Interviewer: The binder covers a surface on arsenate reductase from Pseudomonadota.

The target sequence is: MLKEYKATIYHNPACGTSRNVLKVMEDAGYQVEIIEYLKTGWNKEVLTSLLEQAGLTPKSALRVNKTPAESLGLTAENVKEKQILDAMIQYPELVNRPLVKTDRGVKMCRPSEQVLSLLEIWPQGPYYKEDGEMMIDEHNQIVNSSK

The starting minibinder, 77 residues long, is: NEARFQQQANRILNRLRRLRQDREEARRYSRRQLRQMFREGMRELRRLARQAGISPGEAEEVYQVLRREFEKLLRSL

A model of the two together, with the target as the first chain:
């Protein structure tokens, strides 16, 4: 009988990190539910639960570059976490990506090799990111990226 | 070995299930292309079973699961 490995990815297909994470999970043999959060938006209770499980706050999960975070005042010294969370519901792009959930937990997988700690099984090394950078070496160990 | 056989079987299964759930993606392939893709995947799976020394009975159980999922995909088209 086949052992099934399931995961959920909150995915942005325009993001290289998000694409690398999805690809390695699929190549590892995971059945991946893909949620394009920019299209669906975030449910507040779901996002709150995901961030808590990942050990993150809205502030630590906030995407600043290429978002309205600064213009919305979300980078201000005295901003409240509730303000950031409420904005994330209105502007889904404010949440960094990708968030990944497996039976092992939830993690913000940036850089992409962070996903490997959530996986019970990995692709055979050597394994490469789409830009040719090695993710898993020939000894089946993680290659940490400085980028 | 046995982990690699399981991994390849899961990759085939997950692909078949995704194509069945996403009809727009499935329609990008002809029935002939789908048969060829499945045949190629199964050929590799049989190779891995031989390399891992998996019993014919255990391997056949996996093959039948995959064949049933492939038949479901074709019927859904």
């Amino acid at each position: 009988m086949l052992k099934e490995y399931k995961a959920t990815i909150y995915h942005n297909p325009a993001c290289g990190t998000s694409r690398n994470v999805l690809k390695v999970m699929e190549d590892a043999g995971y059945q991946v539910e893909i949620i394009e959060y920019l299209k669906t938006g975030w449910n507040k209770e779901v996002l709150t639960s995901l961030l808590e499980q990942a050990g993150l706050t809205p502030k630590s999960a906030l995407r600043v570059n290429k978002t309205p975070a600064e213009s919305l005042g979300l980078t201000a010294e005295n901003v409240k976490e509730k303000q950031i969370l409420d904005a994330m519901i209105q502007y889904p792009e404010l949440v960094n990506r990708p968030l990944v959930k497996t039976d092992r937990g939830v993690k913000m997988c940036r850089p992409s090799e962070q996903v490997l700690s959530l996986l019970e099984i990995w692709p055979q090394g050597p394994y490469y990111k789409e830009d040719g950078e090695m993710m898993i070496d020939e000894h089946n160990q993680i290659v940490n990226s400085s980028k | 070995n046995e982990a690699r056989f399981q991994q390849q079987a899961n990759r085939i299964l997950n692909r078949l299930r995704r194509l069945r759930q996403d009809r727009e993606e499935a329609r990008r392939y002809s029935r002939r292309q789908l048969r060829q893709m499945f045949r190629e995947g199964m050929r590799e799976l049989r190779r891995l079973a031989r390399q891992a020394g998996i019993s014919p009975g255990e391997a056949e159980e996996v093959y039948q699961v995959l064949r049933r999922e492939f038949e479901k995909l074709l019927r859904s088209l």

What is that surface like?

Designer: It includes the target's N-terminal residues around L2, a helix ending in the acidic pair E26 and D27, the loop and strand that follow, and a separate loop around W122. The binder meets it mainly with its first helix. All structures and binding effects here come from computation, not measurement.

Interviewer: What does Q6R/L13I/R18K/V62R do to the binder?

Designer: Predicted binding is greatly reduced, with no reliable pose. The binder's Q6 and V62 rest on the target's L2, which L13 grazes, so the arginines may put unwelcome charge beside a hydrophobic side chain. Lysine at 18 keeps the charge that pairs with the target's E26 but has less reach.

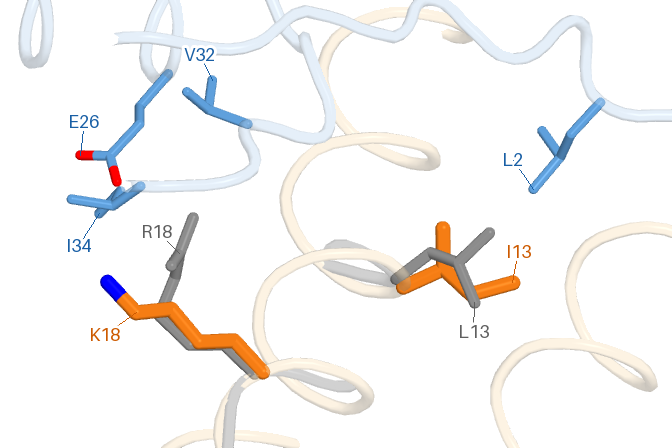
R18K and L13I overlaid on the parent's pose near target L2, E26, V32 and I34, with old side chains gray, new ones orange and target residues blue. Throughout, dashed lines are the polar contacts of just the one model drawn; the text follows the consensus of the predictions, so the two can differ.

Interviewer: And R4L/N10Q/L13Y/N14S?

Designer: It reduces predicted binding and leaves the placement uncertain. In the parent sequence, R4, N10 and N14 hydrogen-bond to the target's backbone at W122, K3 and G29/Y30, respectively. Leucine's side chain cannot form such bonds, while glutamine and serine change the reach. Any of these, or the bulkier Y13, could be responsible.

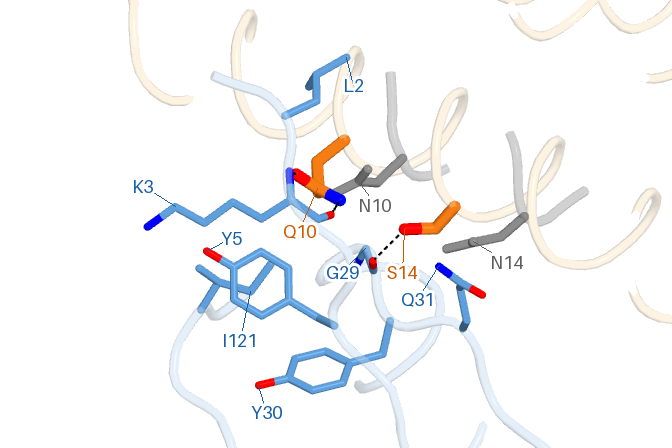
N10Q and N14S near target K3, G29, Y30 and Q31.

Interviewer: How about R4T/N10Q/R11F/R18Y?

Designer: Predicted binding is sharply reduced, and no convincing complex emerges. The binder's R11 and R18 form salt bridges with the target's D27 and E26, and aromatic rings supply no matching charge. The hydrogen-bonding residues at 4 and 10 change too, so the cause is unresolved.

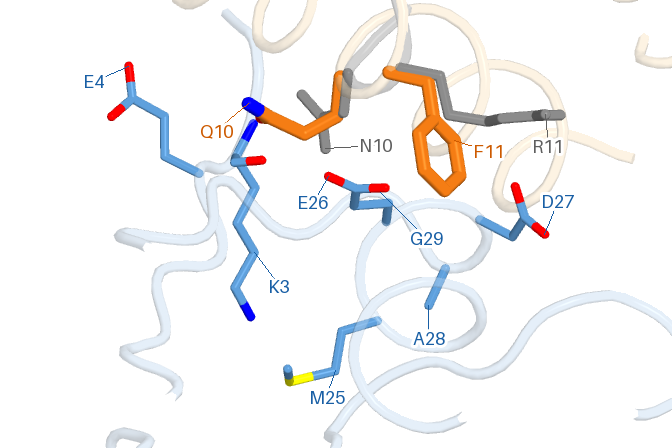
R11F and N10Q overlaid on the parent's pose near target K3, E26, D27 and G29.

Interviewer: What happens with R11Q/R17N?

Designer: Predicted binding is heavily reduced, without a dependable pose. Both replacements are polar, but shorter and neutral. They cannot reproduce the salt bridges from R11 to the target's D27 and from R17 to its E4, which suggests that polarity alone is insufficient at one or both positions.

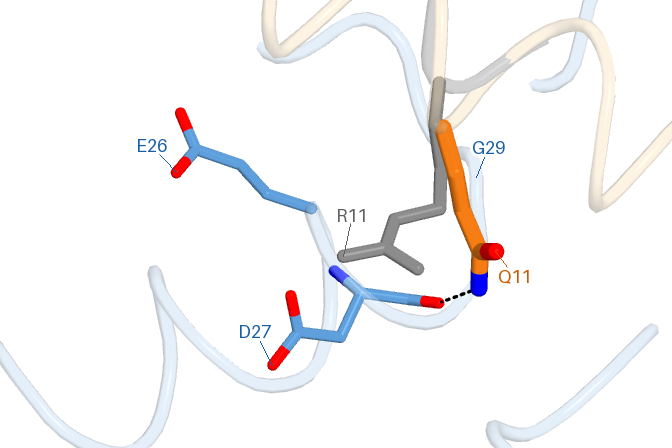
R11Q beside target E26, D27 and G29.

Interviewer: What about N10L/V65Y?

Designer: Predicted binding is improved, and this becomes the parent sequence. N10 hydrogen-bonds to the backbone of the target's K3 and touches G29. Leucine gives up that bond but nestles against the target's L2, Y5 and G29, plausibly a better match for these largely nonpolar neighbors. The binder's R18 also gains packing on the target's I34, while Q6 leaves L2. Position 65, in the fourth helix, makes no steady contact before or after, though it may still contribute.

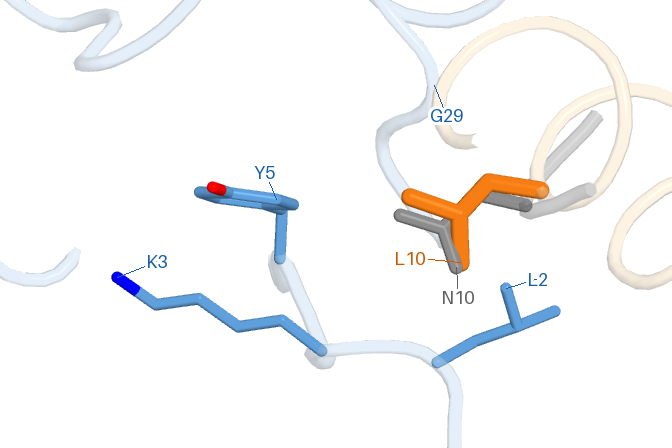
N10L among target L2, K3, Y5 and G29.

Interviewer: And L10N/K72E?

Designer: Here predicted binding is reduced. Asparagine recovers its bond to the target's K3 backbone but loses the packing on L2 and Y5. This supports leucine at 10 without isolating its effect, since K72E reverses a charge in the fourth helix, albeit with no steady target contact.

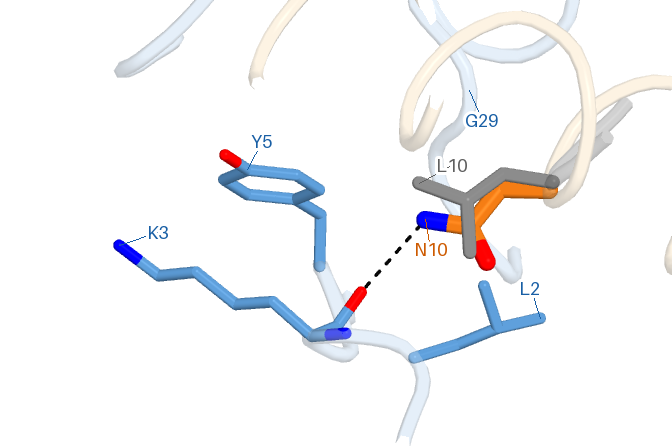
L10N among target L2, K3, Y5 and G29.

Interviewer: What comes of N14K/R18Q?

Designer: Greatly reduced predicted binding, with no trustworthy placement. The binder's N14 bonds to the target backbone at G29 and Y30 and lies against Q31, a close fit that lysine may be too long for. R18 pairs with the target's E26, bonds to the V32 backbone and rests on I34. Glutamine lacks its charge and length.

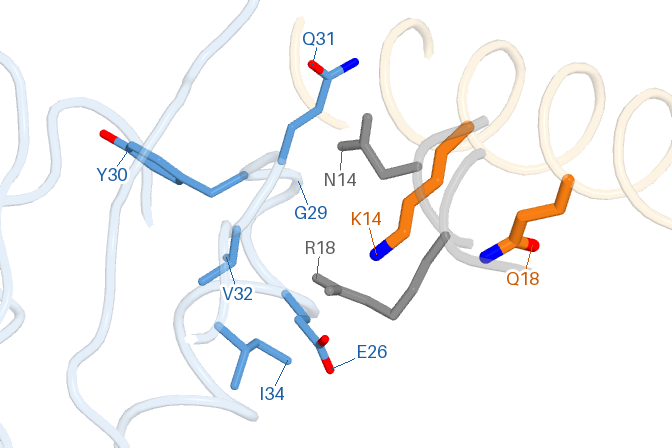
N14K and R18Q near target E26, G29, Y30, Q31 and V32.

Interviewer: How does R11E/N14Q fare?

Designer: Predicted binding is strongly reduced, and the pose is unresolved. Glutamate at 11 would face the target's D27 with a like charge instead of a salt bridge. Glutamine at 14 retains the amide, but its extra carbon could misalign the bonds to the target's G29 and Y30.

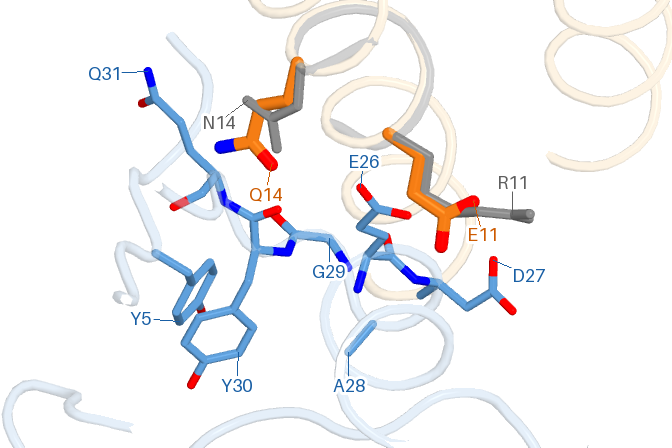
N14Q and R11E overlaid on the parent's pose near target D27, G29, Y30 and Q31.

Interviewer: And R4A/A9L?

Designer: Predicted binding is much reduced, with no settled arrangement. Alanine cannot replace R4's hydrogen bonds to the target's Q124 and W122 backbone. The binder's A9 already touches the target's L2, so leucine may crowd that spot despite being hydrophobic.

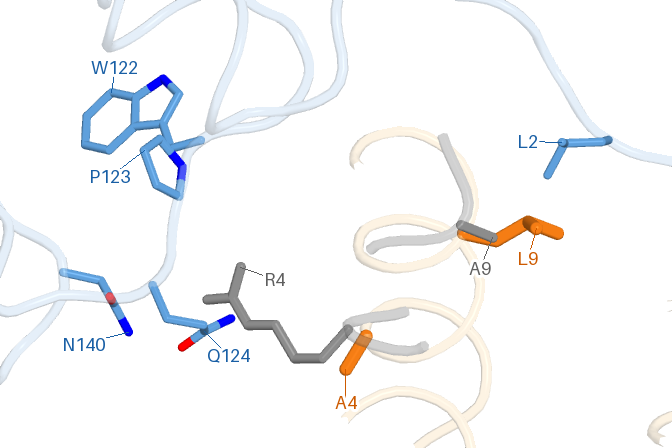
R4A and A9L near target L2, W122 and Q124.

Interviewer: What about G53R/Y65H?

Designer: Predicted binding is essentially unchanged, and the parent sequence stays. Neither position 53, in a binder loop, nor position 65 holds a steady target contact with either side chain, which fits the lack of effect.

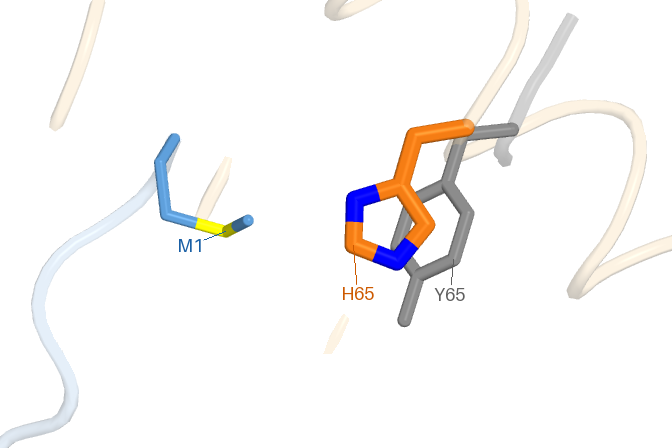
Y65H near target M1.

Interviewer: What does Q7P/R18K do?

Designer: It greatly reduces predicted binding, and the binder finds no credible position. Q7 links two parts of the target by bonding to the backbones of A28 and W122. Proline cannot do that and tends to disrupt helices. Lysine may also fail to reproduce R18's contacts with the target's E26, V32 and I34.

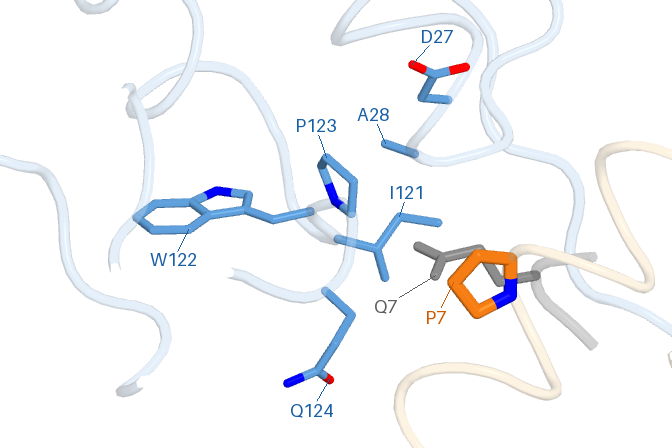
Q7P near target A28, I121 and W122.

Interviewer: And A3L/E40A/L66V/S76A?

Designer: This variant improves predicted binding and becomes the parent sequence. A3 has no steady contact, whereas leucine there reaches the target's I121, a natural hydrophobic partner. The other substitutions, in the third and fourth helices, make no lasting contact but could act through the fold, so L3 cannot take sole credit. The gain comes even though the binder's R11 loses its salt bridge to the target's D27.

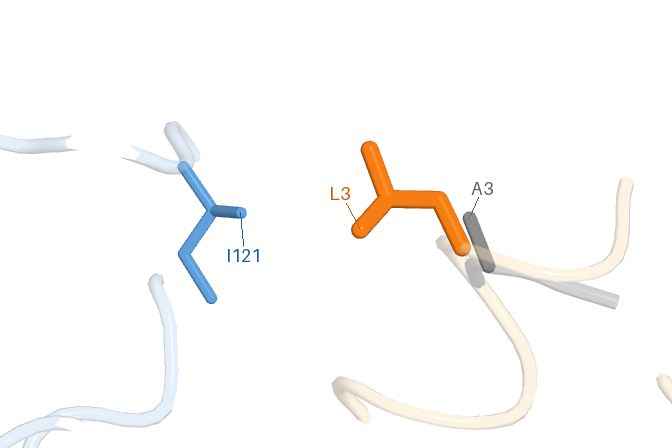
A3L beside target I121.

Interviewer: How about Q6T/R11E?

Designer: Predicted binding is severely reduced, and the pose is unreliable. In this parent, R11 still lies against the target's D27 and bonds to its backbone, so glutamate would probably be repelled. Q6 is back on the target's L2, and the shorter, branched threonine may fit there poorly.

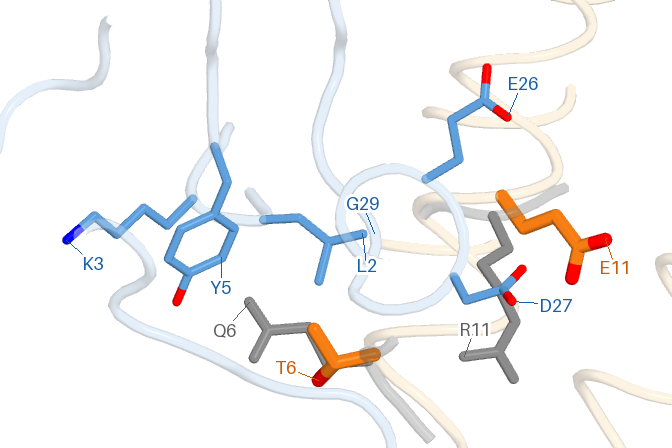
R11E and Q6T near target L2, E26 and D27.

Interviewer: What happens with Q6W/A9V/R11Y/N14V?

Designer: Predicted binding is greatly reduced, with no clear binding position. Tryptophan and valine enlarge two residues already touching the target's L2. Tyrosine removes the positive charge beside its D27, and valine at 14 cannot hydrogen-bond to its G29 and Y30. Crowding and lost polar contacts are both plausible causes.

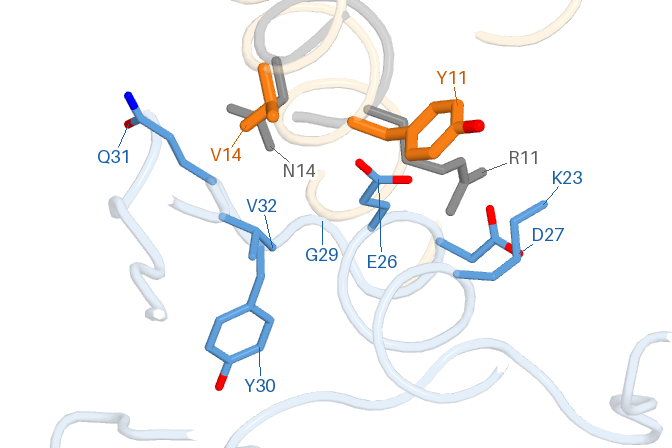
R11Y and N14V overlaid on the parent's pose near target D27, G29, Y30 and Q31.

Interviewer: And Q7I/N14K?

Designer: Predicted binding is sharply reduced, and no pose can be trusted. Both substitutions remove amides that bond to the target's backbone, Q7 at A28 and W122, and N14 at G29 and Y30. Isoleucine has no polar group to offer, and lysine has a different geometry.

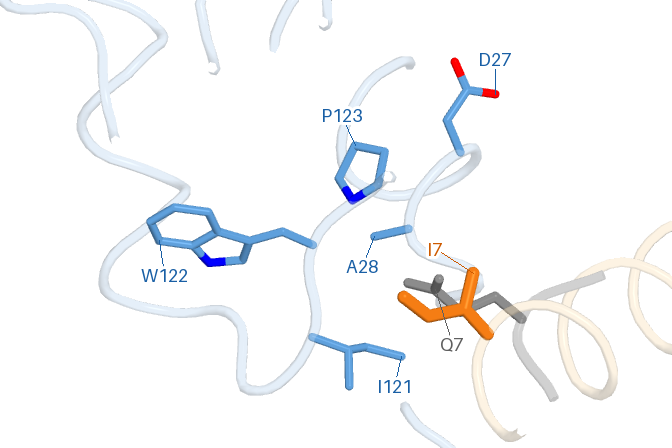
Q7I near target A28, I121 and W122.

Interviewer: What about Q6P/A9M/R17F/V62S?

Designer: It leaves predicted binding heavily reduced and the complex ill-defined. Q6 and A9 both touch the target's L2, where proline could distort the binder's helix and methionine could crowd the fit. In this parent, R17 only brushes the target's E4 and Q31, and V62 its L2, so their contacts explain little.

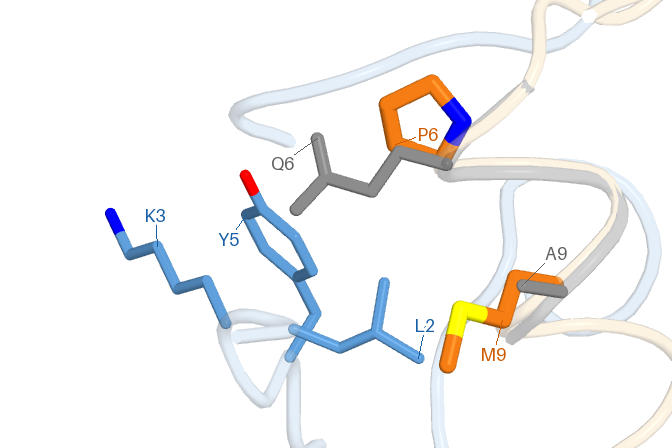
Q6P and A9M overlaid on the parent's pose near target L2, K3 and Y5.

Interviewer: How does Q7R/V62W fare?

Designer: Predicted binding is strongly reduced, without a convincing pose. Arginine can donate hydrogen bonds, but may be too long for Q7's place between the target's A28 and W122. Tryptophan also adds considerable bulk where V62 just skims the target's L2.

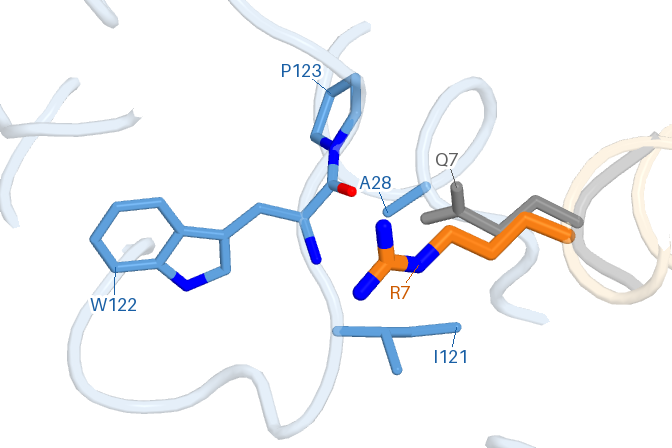
Q7R overlaid on the parent's pose near target A28, I121 and W122.

Interviewer: And R20V/Q21S?

Designer: Predicted binding is improved, and both substitutions are kept. These first-helix positions have no steady target contact before or after, so the effect looks indirect. The binder's R17 gains a salt bridge to the target's E4 and a hydrogen bond to Q31, and L10 now touches E4. Meanwhile, R4 loses its bond to the target's W122 backbone, and A9 leaves L2. The helix may settle differently, though the contacts do not show why.

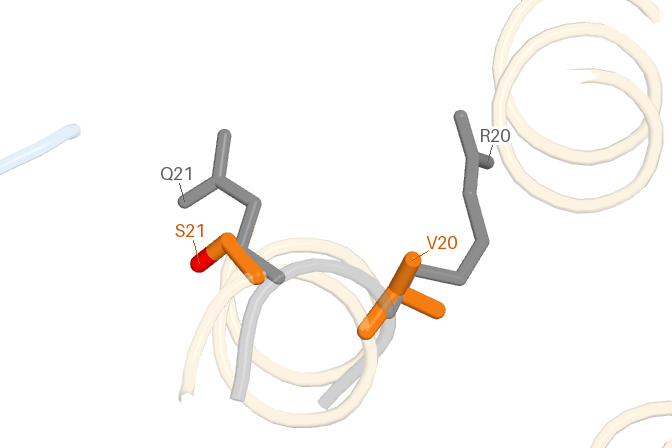
R20V and Q21S, with no target residue close enough to be drawn.

Interviewer: Which design is best overall?

Designer: That last variant, which carries A3L/N10L/R20V/Q21S/E40A/V65Y/L66V/S76A. Its predicted binding is greatly improved over the start, and its interface is modelled with confidence.

Its sequence is: NELRFQQQALRILNRLRRLVSDREEARRYSRRQLRQMFRAGMRELRRLARQAGISPGEAEEVYQYVRREFEKLLRAL

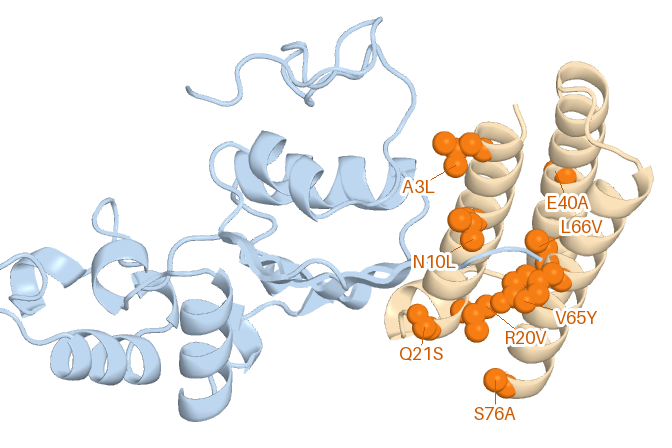
The final complex, with the target pale blue, the binder pale orange and side chains that differ from the start as orange spheres.

Interviewer: What does this target want from a binder?

Designer: The predictions favor a helix with one hydrophobic anchor among well-fitted polar residues. Leucine at 10 covers the target's L2, E4, Y5 and G29, with Q6 also on L2. The amides of Q7 and N14 bond to the target's backbone, at A28 and W122 and at G29 and Y30. Arginines complete the face: R4 against the target's Q124, R11 against D27, R17 with E4 and Q31, and R18 with E26, V32 and I34.

The fourth helix lends support in the final model. Y65 now touches the target's L2 and bonds to E4, and E61 bonds to the M1 backbone, although E69 sits near the like-charged E4. L3's contact with the target's I121 does not persist.

The predictions argue against replacing those amides or arginines, even with similar residues, and against acid facing the target's D27, added bulk around its L2 at binder positions 6, 9 and 62, or proline in the first helix. Because every variant combines substitutions, these preferences are inferences for any single position.